# Substitutions in an antibody Fv against the B5 domain of phenylalanine--tRNA ligase

Target, the B5 domain of the *Neisseria meningitidis* phenylalanine--tRNA ligase beta subunit: PEVKQVGLRLGRLKTVLGVDIPSEQVETILQHLGLQPEKTAEGFRVTAPSFRFDIEIEADLIEEIGRVYGYENIPD

Starting Fv: VH: QVQLVQSGAEVKKPGASVKVSCKAFGYTFTNYVIHWVRQAPGQGLEWVGWINPNKGNTNYAQKFQGRVTMTRDTSISTAYMELSRLRSDDTAVYYCARAARRGSSFGRLGYWGQGTMVTVSS VL: DIQMTQSPSSVSASVGDRVTIACRASQSFLILINWYQQRPGKAPQLLIYANEYLHSGVPSRFSGSGSGTDFTLTINSLQPEDFATYYCQQTLEETPTFGGGTKLEIK

The site is mostly helical, with acidic residues (D54, D60, E63, E64), nonpolar ones (V16, L17, I57, A59, I62) and arginines (R12, R52, R67). Binder residues are marked VH or VL and numbered sequentially along each chain; unmarked residues belong to the target. All structures and outcomes here are computed predictions, untested by experiment.

## Design 1

Are VH N31->Y, VH S104->T and VL L30->G predicted to improve or spoil binding?

Prediction: Together they spoil it, so the starting design stays. The positions lie in CDR-H1, CDR-H3 and CDR-L1, respectively. Neither Fv is placed reliably on the target, so contacts cannot explain the result.

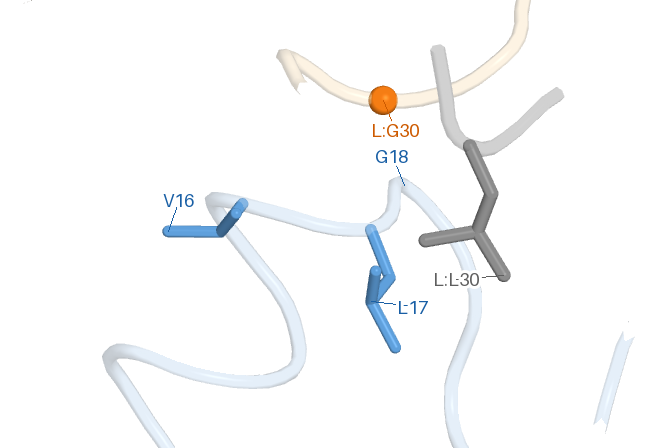
VL L30->G near V16, L17 and G18, with the old binder laid onto the new pose, the old side chain gray, the new orange and target residues blue. Only one of the repeated predictions is pictured each time, with dashes for its possible hydrogen bonds; the text follows the consensus of the predictions, so the two can differ.

## Design 2

Do VL L32->F and VL T91->Y weaken or strengthen the modelled grip?

Prediction: They weaken it, and the starting design stays. Aromatic rings in CDR-L1 and CDR-L3 offer more surface to bury, but the pose is still too uncertain to show what they meet.

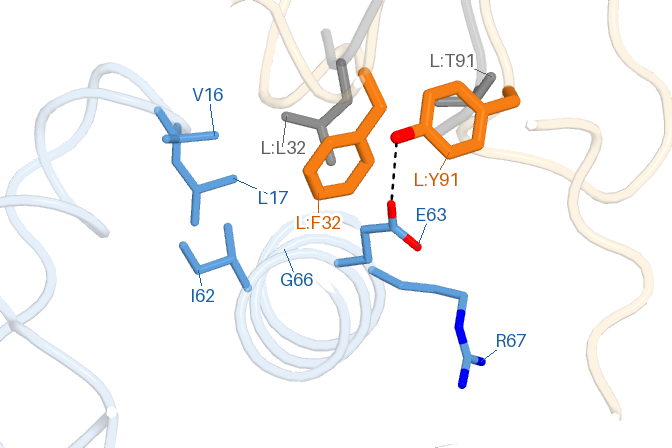
VL L32->F and VL T91->Y beside V16, L17, I62 and E63.

## Design 3

With VH F106->S, VL L30->V and VL E52->D, would predicted binding get stronger?

Prediction: Yes, much stronger, making this the best design so far. A credible pose emerges. VL D52 in CDR-L2 forms a salt bridge with R12, VL V30 rests against L17 and Y69, and VH S106 in CDR-H3 just grazes E63. All three side chains shrink, which may let the loops fit, but none can take the credit alone.

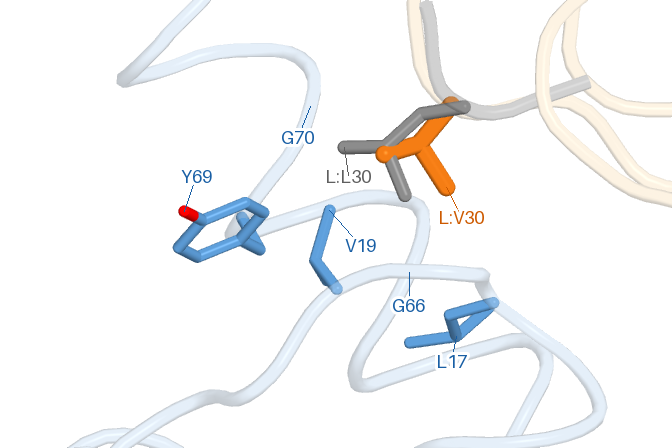
VL L30->V among L17, V19, G66, Y69 and G70.

## Design 4

Does a design with VL L32->F, VL Y53->F and VL T91->Y lose or gain predicted affinity?

Prediction: It gains affinity and becomes the best design so far. VL F32 keeps leucine's contacts with L17 and E63 and adds V16, I62 and G66. VL Y91 lies against E63 and hydrogen-bonds to it, where threonine only brushed R67. In CDR-L2, VL F53 gives up a hydrogen bond to E58 but still covers R12, A59 and I62.

Elsewhere, VH R101 gains packing against E64, while VL V30 leaves L17 and Y69, and VL L92 leaves R67. Two of these substitutions fare poorly in design 2, so their value seems to depend on the surrounding sequence.

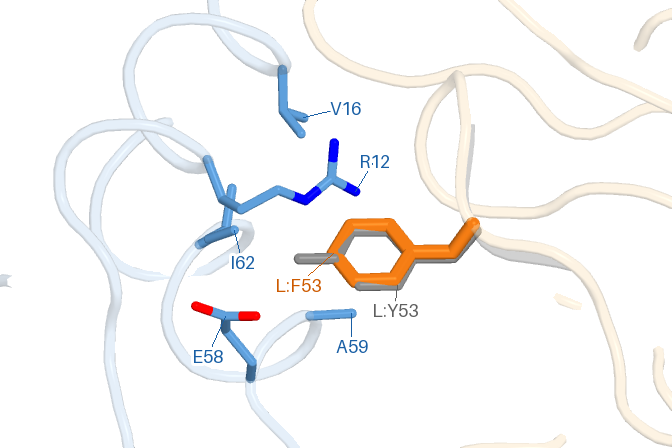
VL Y53->F beside R12, E58, A59 and I62.

## Design 5

With VH R102->F, VL F32->Y and VL D52->Y, is the Fv expected to hold on as well as before?

Prediction: No, it holds on far less well, and its pose becomes uncertain. Previously, VH R102 in CDR-H3 lies against target F53. Losing the VL D52 charge opposite R12, or bringing a hydroxyl toward the nonpolar patch around VL F32, could also contribute.

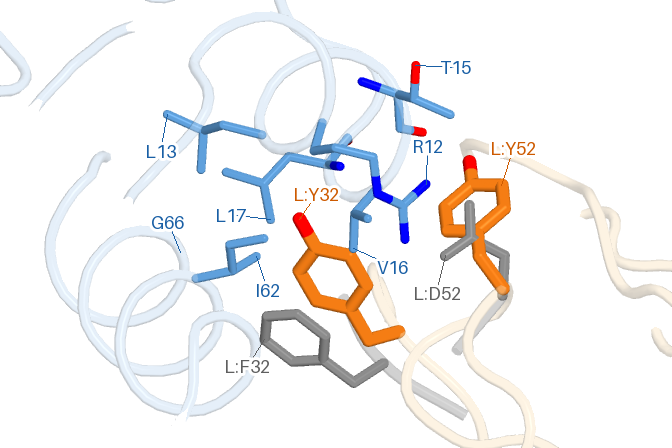
VL F32->Y and VL D52->Y, laid onto the earlier design's pose, near R12, V16, L17 and I62.

## Design 6

Is a design with VL F32->I, VL N51->I and VL E93->K predicted to bind more strongly?

Prediction: No, it appears to bind much more weakly. VL I32 misses I62 and G66, which the ring reaches. VL I51 in CDR-L2 touches T15 and V16 but lacks asparagine's hydrogen bond to the V16 backbone. Reversing the charge at VL 93 in CDR-L3 trades a salt bridge with R67 for contact with I74. A new hydrogen bond from VH S106 to E63 apparently cannot compensate.

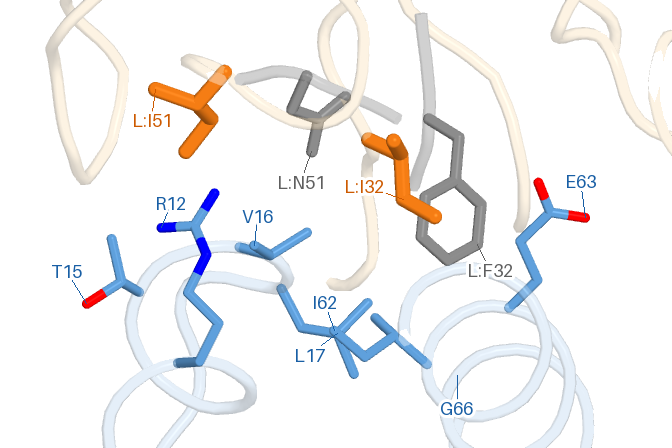
VL F32->I and VL N51->I near T15, V16, L17 and E63.

## Design 7

Do VH R108->T and VL F32->Y tend to improve or spoil computed binding?

Prediction: They spoil it badly, leaving no dependable pose. VH R108 in CDR-H3 forms salt bridges with D60 and E63, which short, neutral threonine cannot replace. Tyrosine at VL 32 again accompanies a lost pose, though it is never tried alone.

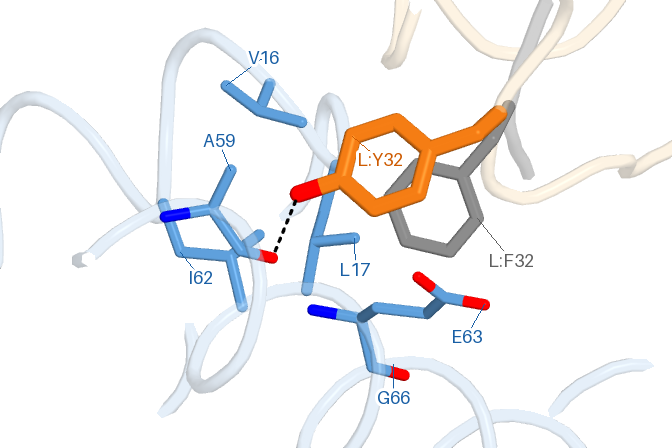
VL F32->Y among V16, L17, I62, E63 and G66.

## Design 8

Is the modelled grip weakened or strengthened by VH R102->A and VH R108->P?

Prediction: It is greatly weakened. VH A102 still touches target F53, but VH P108 only skims E63, and both of arginine's salt bridges vanish. VH R101 also loses packing against D60. Lost charge pairing is a plausible cause, and proline may reshape the loop too.

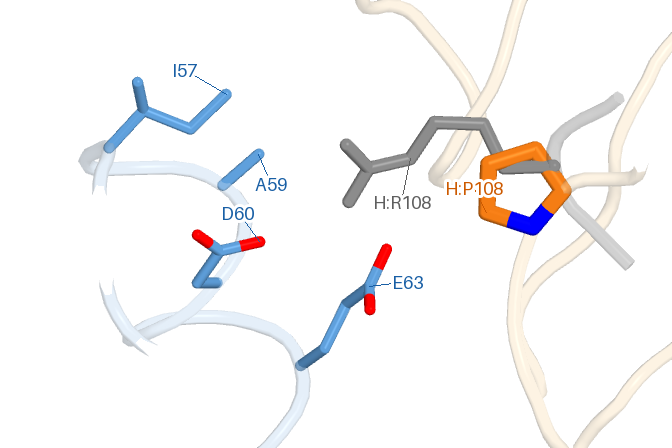
VH R108->P near I57, A59, D60 and E63.

## Design 9

If the Fv carried VL F29->I, VL F32->L and VL E93->R, would predicted binding strengthen?

Prediction: No, it would weaken sharply. VL 29 in CDR-L1 has no stable contact either way. VL L32 meets E63 and R67 but leaves the nonpolar patch, and VL N51 loses its hydrogen bond to V16. VL R93 exchanges the R67 salt bridge for one with D76 and touches Y71. The new contacts seem a poor replacement for the old.

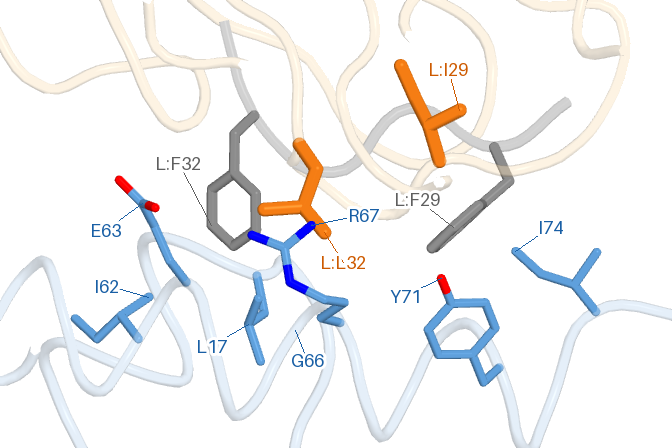
VL F32->L and VL F29->I with L17, E63, R67, Y71 and I74.

## Design 10

Do VL F29->G and VL Y49->G bring a loss or a gain in expected affinity?

Prediction: A large loss. VL Y49, a framework residue, lies against I57 and A59, and glycine leaves nothing to cover them. VL 29 has no lasting contact before or after, although glycine there might loosen CDR-L1.

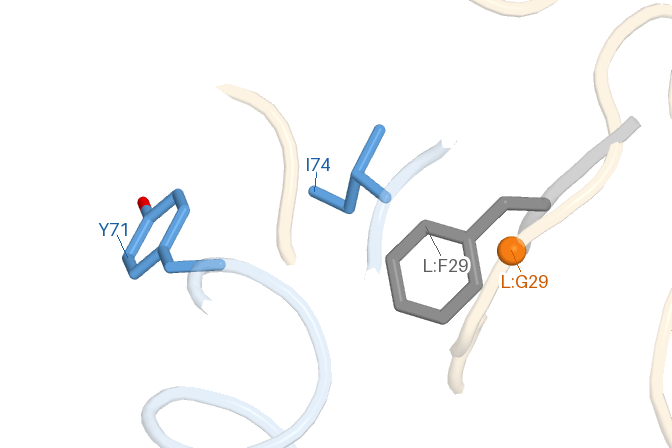
VL F29->G with Y71 and I74.

## Design 11

Does the modelled Fv hold on as well with VL F29->S, VL Y91->F and VL E93->T?

Prediction: No, it holds on less well. VL F91 stays against E63 but has no hydroxyl to bond with it, and VL T93 loses the salt bridge to R67. VL 29 still makes no regular contact, so the lost polar interactions are the likelier explanation.

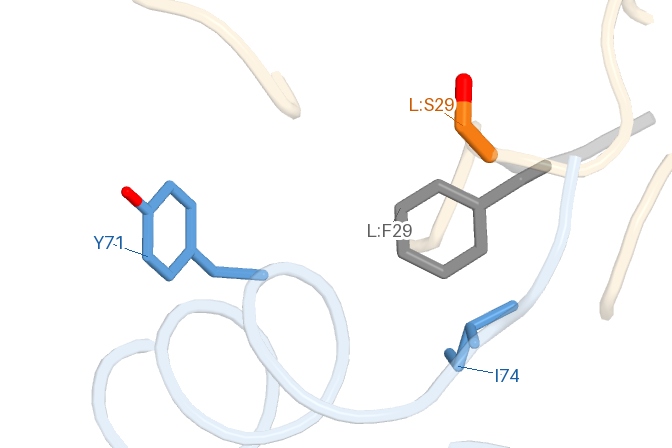
VL F29->S with Y71 and I74.

## Design 12

Are VH R101->K, VH R108->Y and VL Y91->Q predicted to give stronger binding?

Prediction: No, binding appears far weaker, with no reliable pose. In the best design so far, VH R101 in CDR-H3 pairs with D54, D60, E63 and E64 and hydrogen-bonds to the D54 backbone. Lysine keeps the charge but lacks arginine's broad spread of donors. The other substitutions replace further partners of E63, so the cause cannot be narrowed down.

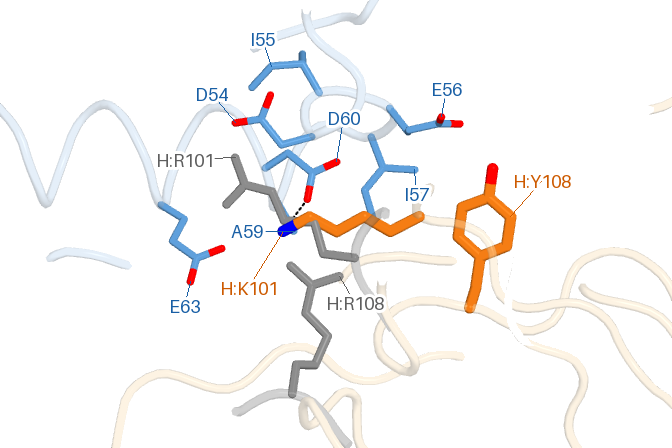
VH R101->K and VH R108->Y near D54, I57, D60 and E63.

## Design 13

Should we expect VH R101->Y, VL Y49->H and VL Y91->P to improve or spoil binding?

Prediction: They spoil it severely, and the Fv cannot be placed with confidence. Tyrosine removes a positive charge from the acidic cluster, histidine offers I57 and A59 a smaller, more polar ring, and proline cannot donate a hydrogen bond to E63. Any of these could matter.

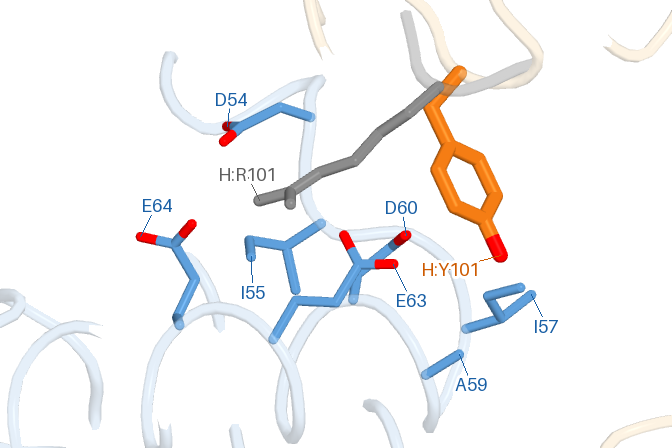
VH R101->Y, laid onto the earlier design's pose, near D54, D60, E63 and E64.

## Design 14

Do VH R102->W and VL F53->I loosen or tighten the computed grip?

Prediction: They loosen it greatly, and the pose is unresolved. Bulky tryptophan may not fit where arginine meets target F53, while branched isoleucine may cover R12, A59 and I62 less well than a flat ring.

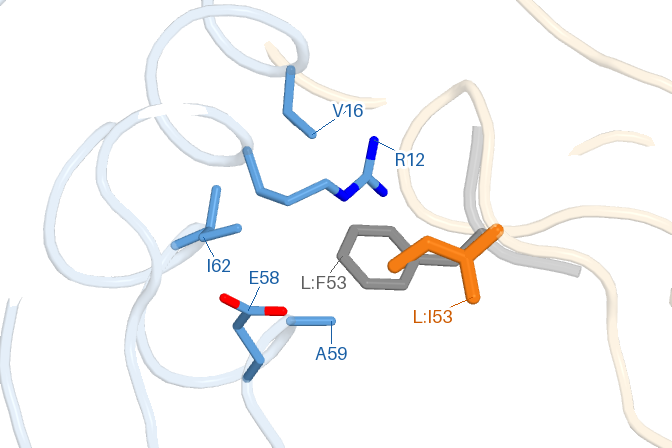
VL F53->I, laid onto the earlier design's pose, near R12, A59 and I62.

## Design 15

Would predicted binding get stronger with VL L92->S and VL T95->P?

Prediction: Yes, and this replaces design 4 as the best design so far. Neither CDR-L3 position touches the target consistently, before or after, so direct contacts do not explain the gain. Proline may steady the loop, and VH R101 no longer sits close to the like-charged R67, which may ease repulsion.

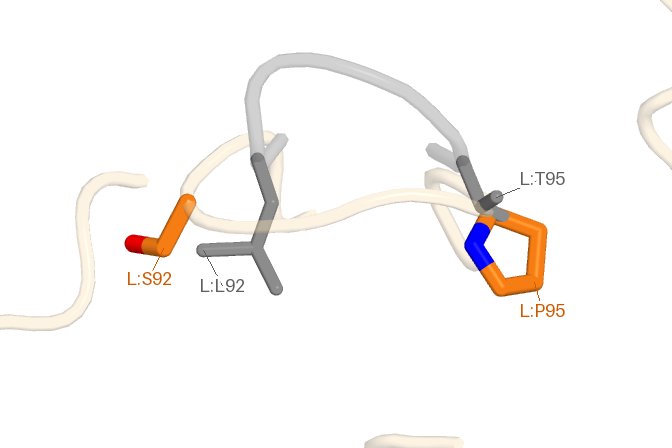
VL L92->S and VL T95->P, with no target residue close enough to draw.

## Design 16

Against the best design so far, do VH S104->V, VL Y91->F and VL E93->Q lower or raise predicted affinity?

Prediction: They lower it. VH V104 gains a contact with D54, and VL 93 now lacks a stable partner as either residue. VL F91 loses the hydrogen bond to E63, as in design 11, which suggests that the hydroxyl matters.

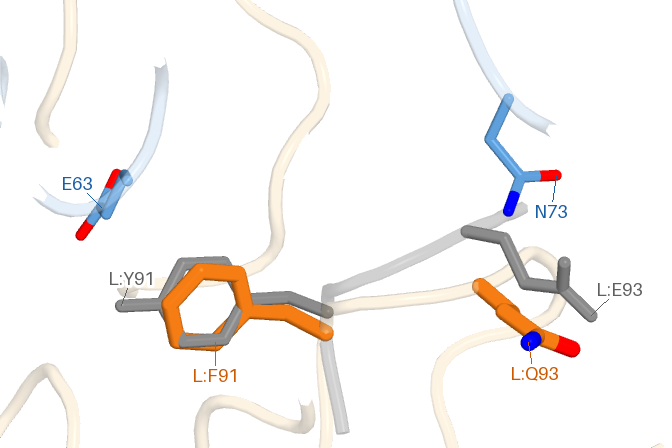
VL Y91->F and VL E93->Q with E63 and N73.

## Design 17

Is a design with VL V30->I, VL S92->F and VL P96->Y expected to keep as firm a hold?

Prediction: No, it holds on less well. VL I30 adds L17 and Y69 to valine's contact with G66. VL F92 newly meets R67 and I74, with a backbone hydrogen bond to R67. These gains do not explain the decline. VL F32 does lose V16, and replacing VL P96 may disturb CDR-L3, although neither residue at that position touches the target steadily.

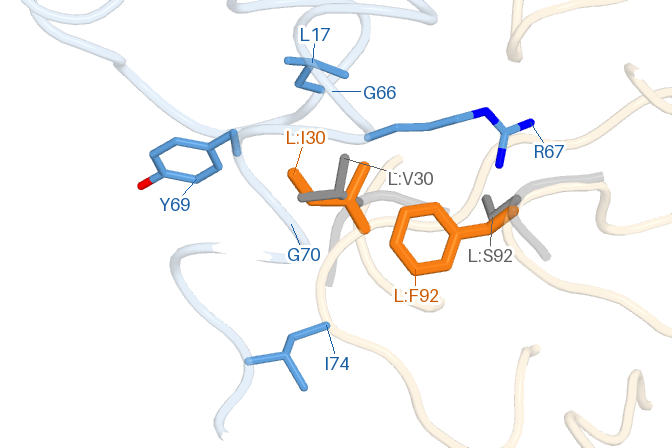
VL V30->I and VL S92->F near L17, G66, R67, Y69 and I74.

## Design 18

Is the Fv predicted to bind more strongly with VH R102->Y and VL N51->I?

Prediction: No, it appears to bind far more weakly, without a trustworthy pose. Isoleucine cannot reproduce asparagine's hydrogen bond to the V16 backbone, and tyrosine may fit against target F53 less well than arginine. Every aromatic tried at VH 102 accompanies a lost pose, always alongside other substitutions.

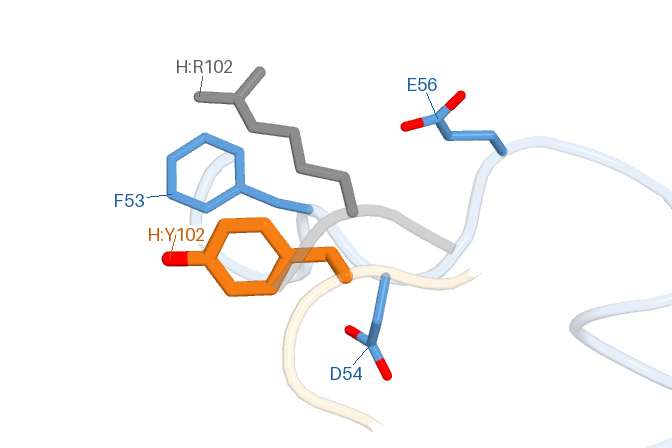
VH R102->Y near target F53, D54 and E56.

## What this target wants from a binder

The best overall is design 15: VH: QVQLVQSGAEVKKPGASVKVSCKAFGYTFTNYVIHWVRQAPGQGLEWVGWINPNKGNTNYAQKFQGRVTMTRDTSISTAYMELSRLRSDDTAVYYCARAARRGSSSGRLGYWGQGTMVTVSS VL: DIQMTQSPSSVSASVGDRVTIACRASQSFVIFINWYQQRPGKAPQLLIYANDFLHSGVPSRFSGSGSGTDFTLTINSLQPEDFATYYCQQYSEEPPTFGGGTKLEIK

It carries VH F106->S and the VL substitutions L30->V, L32->F, E52->D, Y53->F, T91->Y, L92->S and T95->P. It is predicted to bind far better than the start, with moderate confidence in the interface.

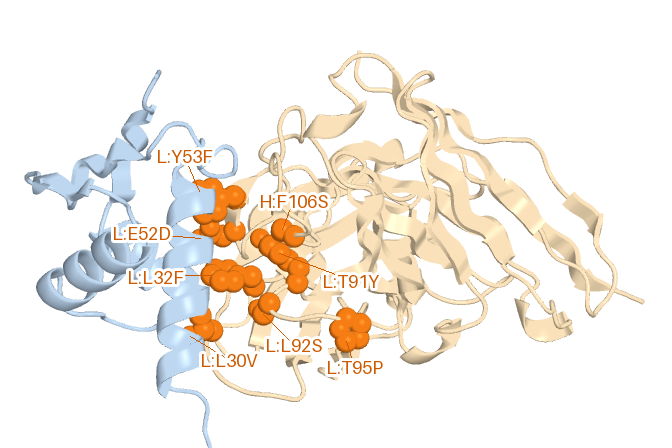
The final complex, with the target pale blue, the binder pale orange and side chains that differ from the start as orange spheres.

Because substitutions always come in groups, preferences at single positions are inferences. Facing the acidic cluster, the predictions favor arginines at VH 101 and VH 108, plus tyrosine at VL 91 to hydrogen-bond with E63. Over the nonpolar surface they favor rings: VL F32 on V16, L17 and I62, VL F53 on A59 and I62, and VL Y49 on I57 and A59. Short polar side chains complete the fit, with VL N51 bonding to the V16 backbone and VL D52 pairing with R12. In the final pose, VH R102 also meets target F53, VL V30 meets G66, and VL F29 reaches Y69, G70 and N73.

The predictions disfavor designs that remove the CDR-H3 arginines at the interface, shrink the rings, add a hydroxyl at VL 32 or drop it at VL 91, or place isoleucine at VL 51 or a positive charge at VL 93. They favor preserving these pairings over simply adding contacts.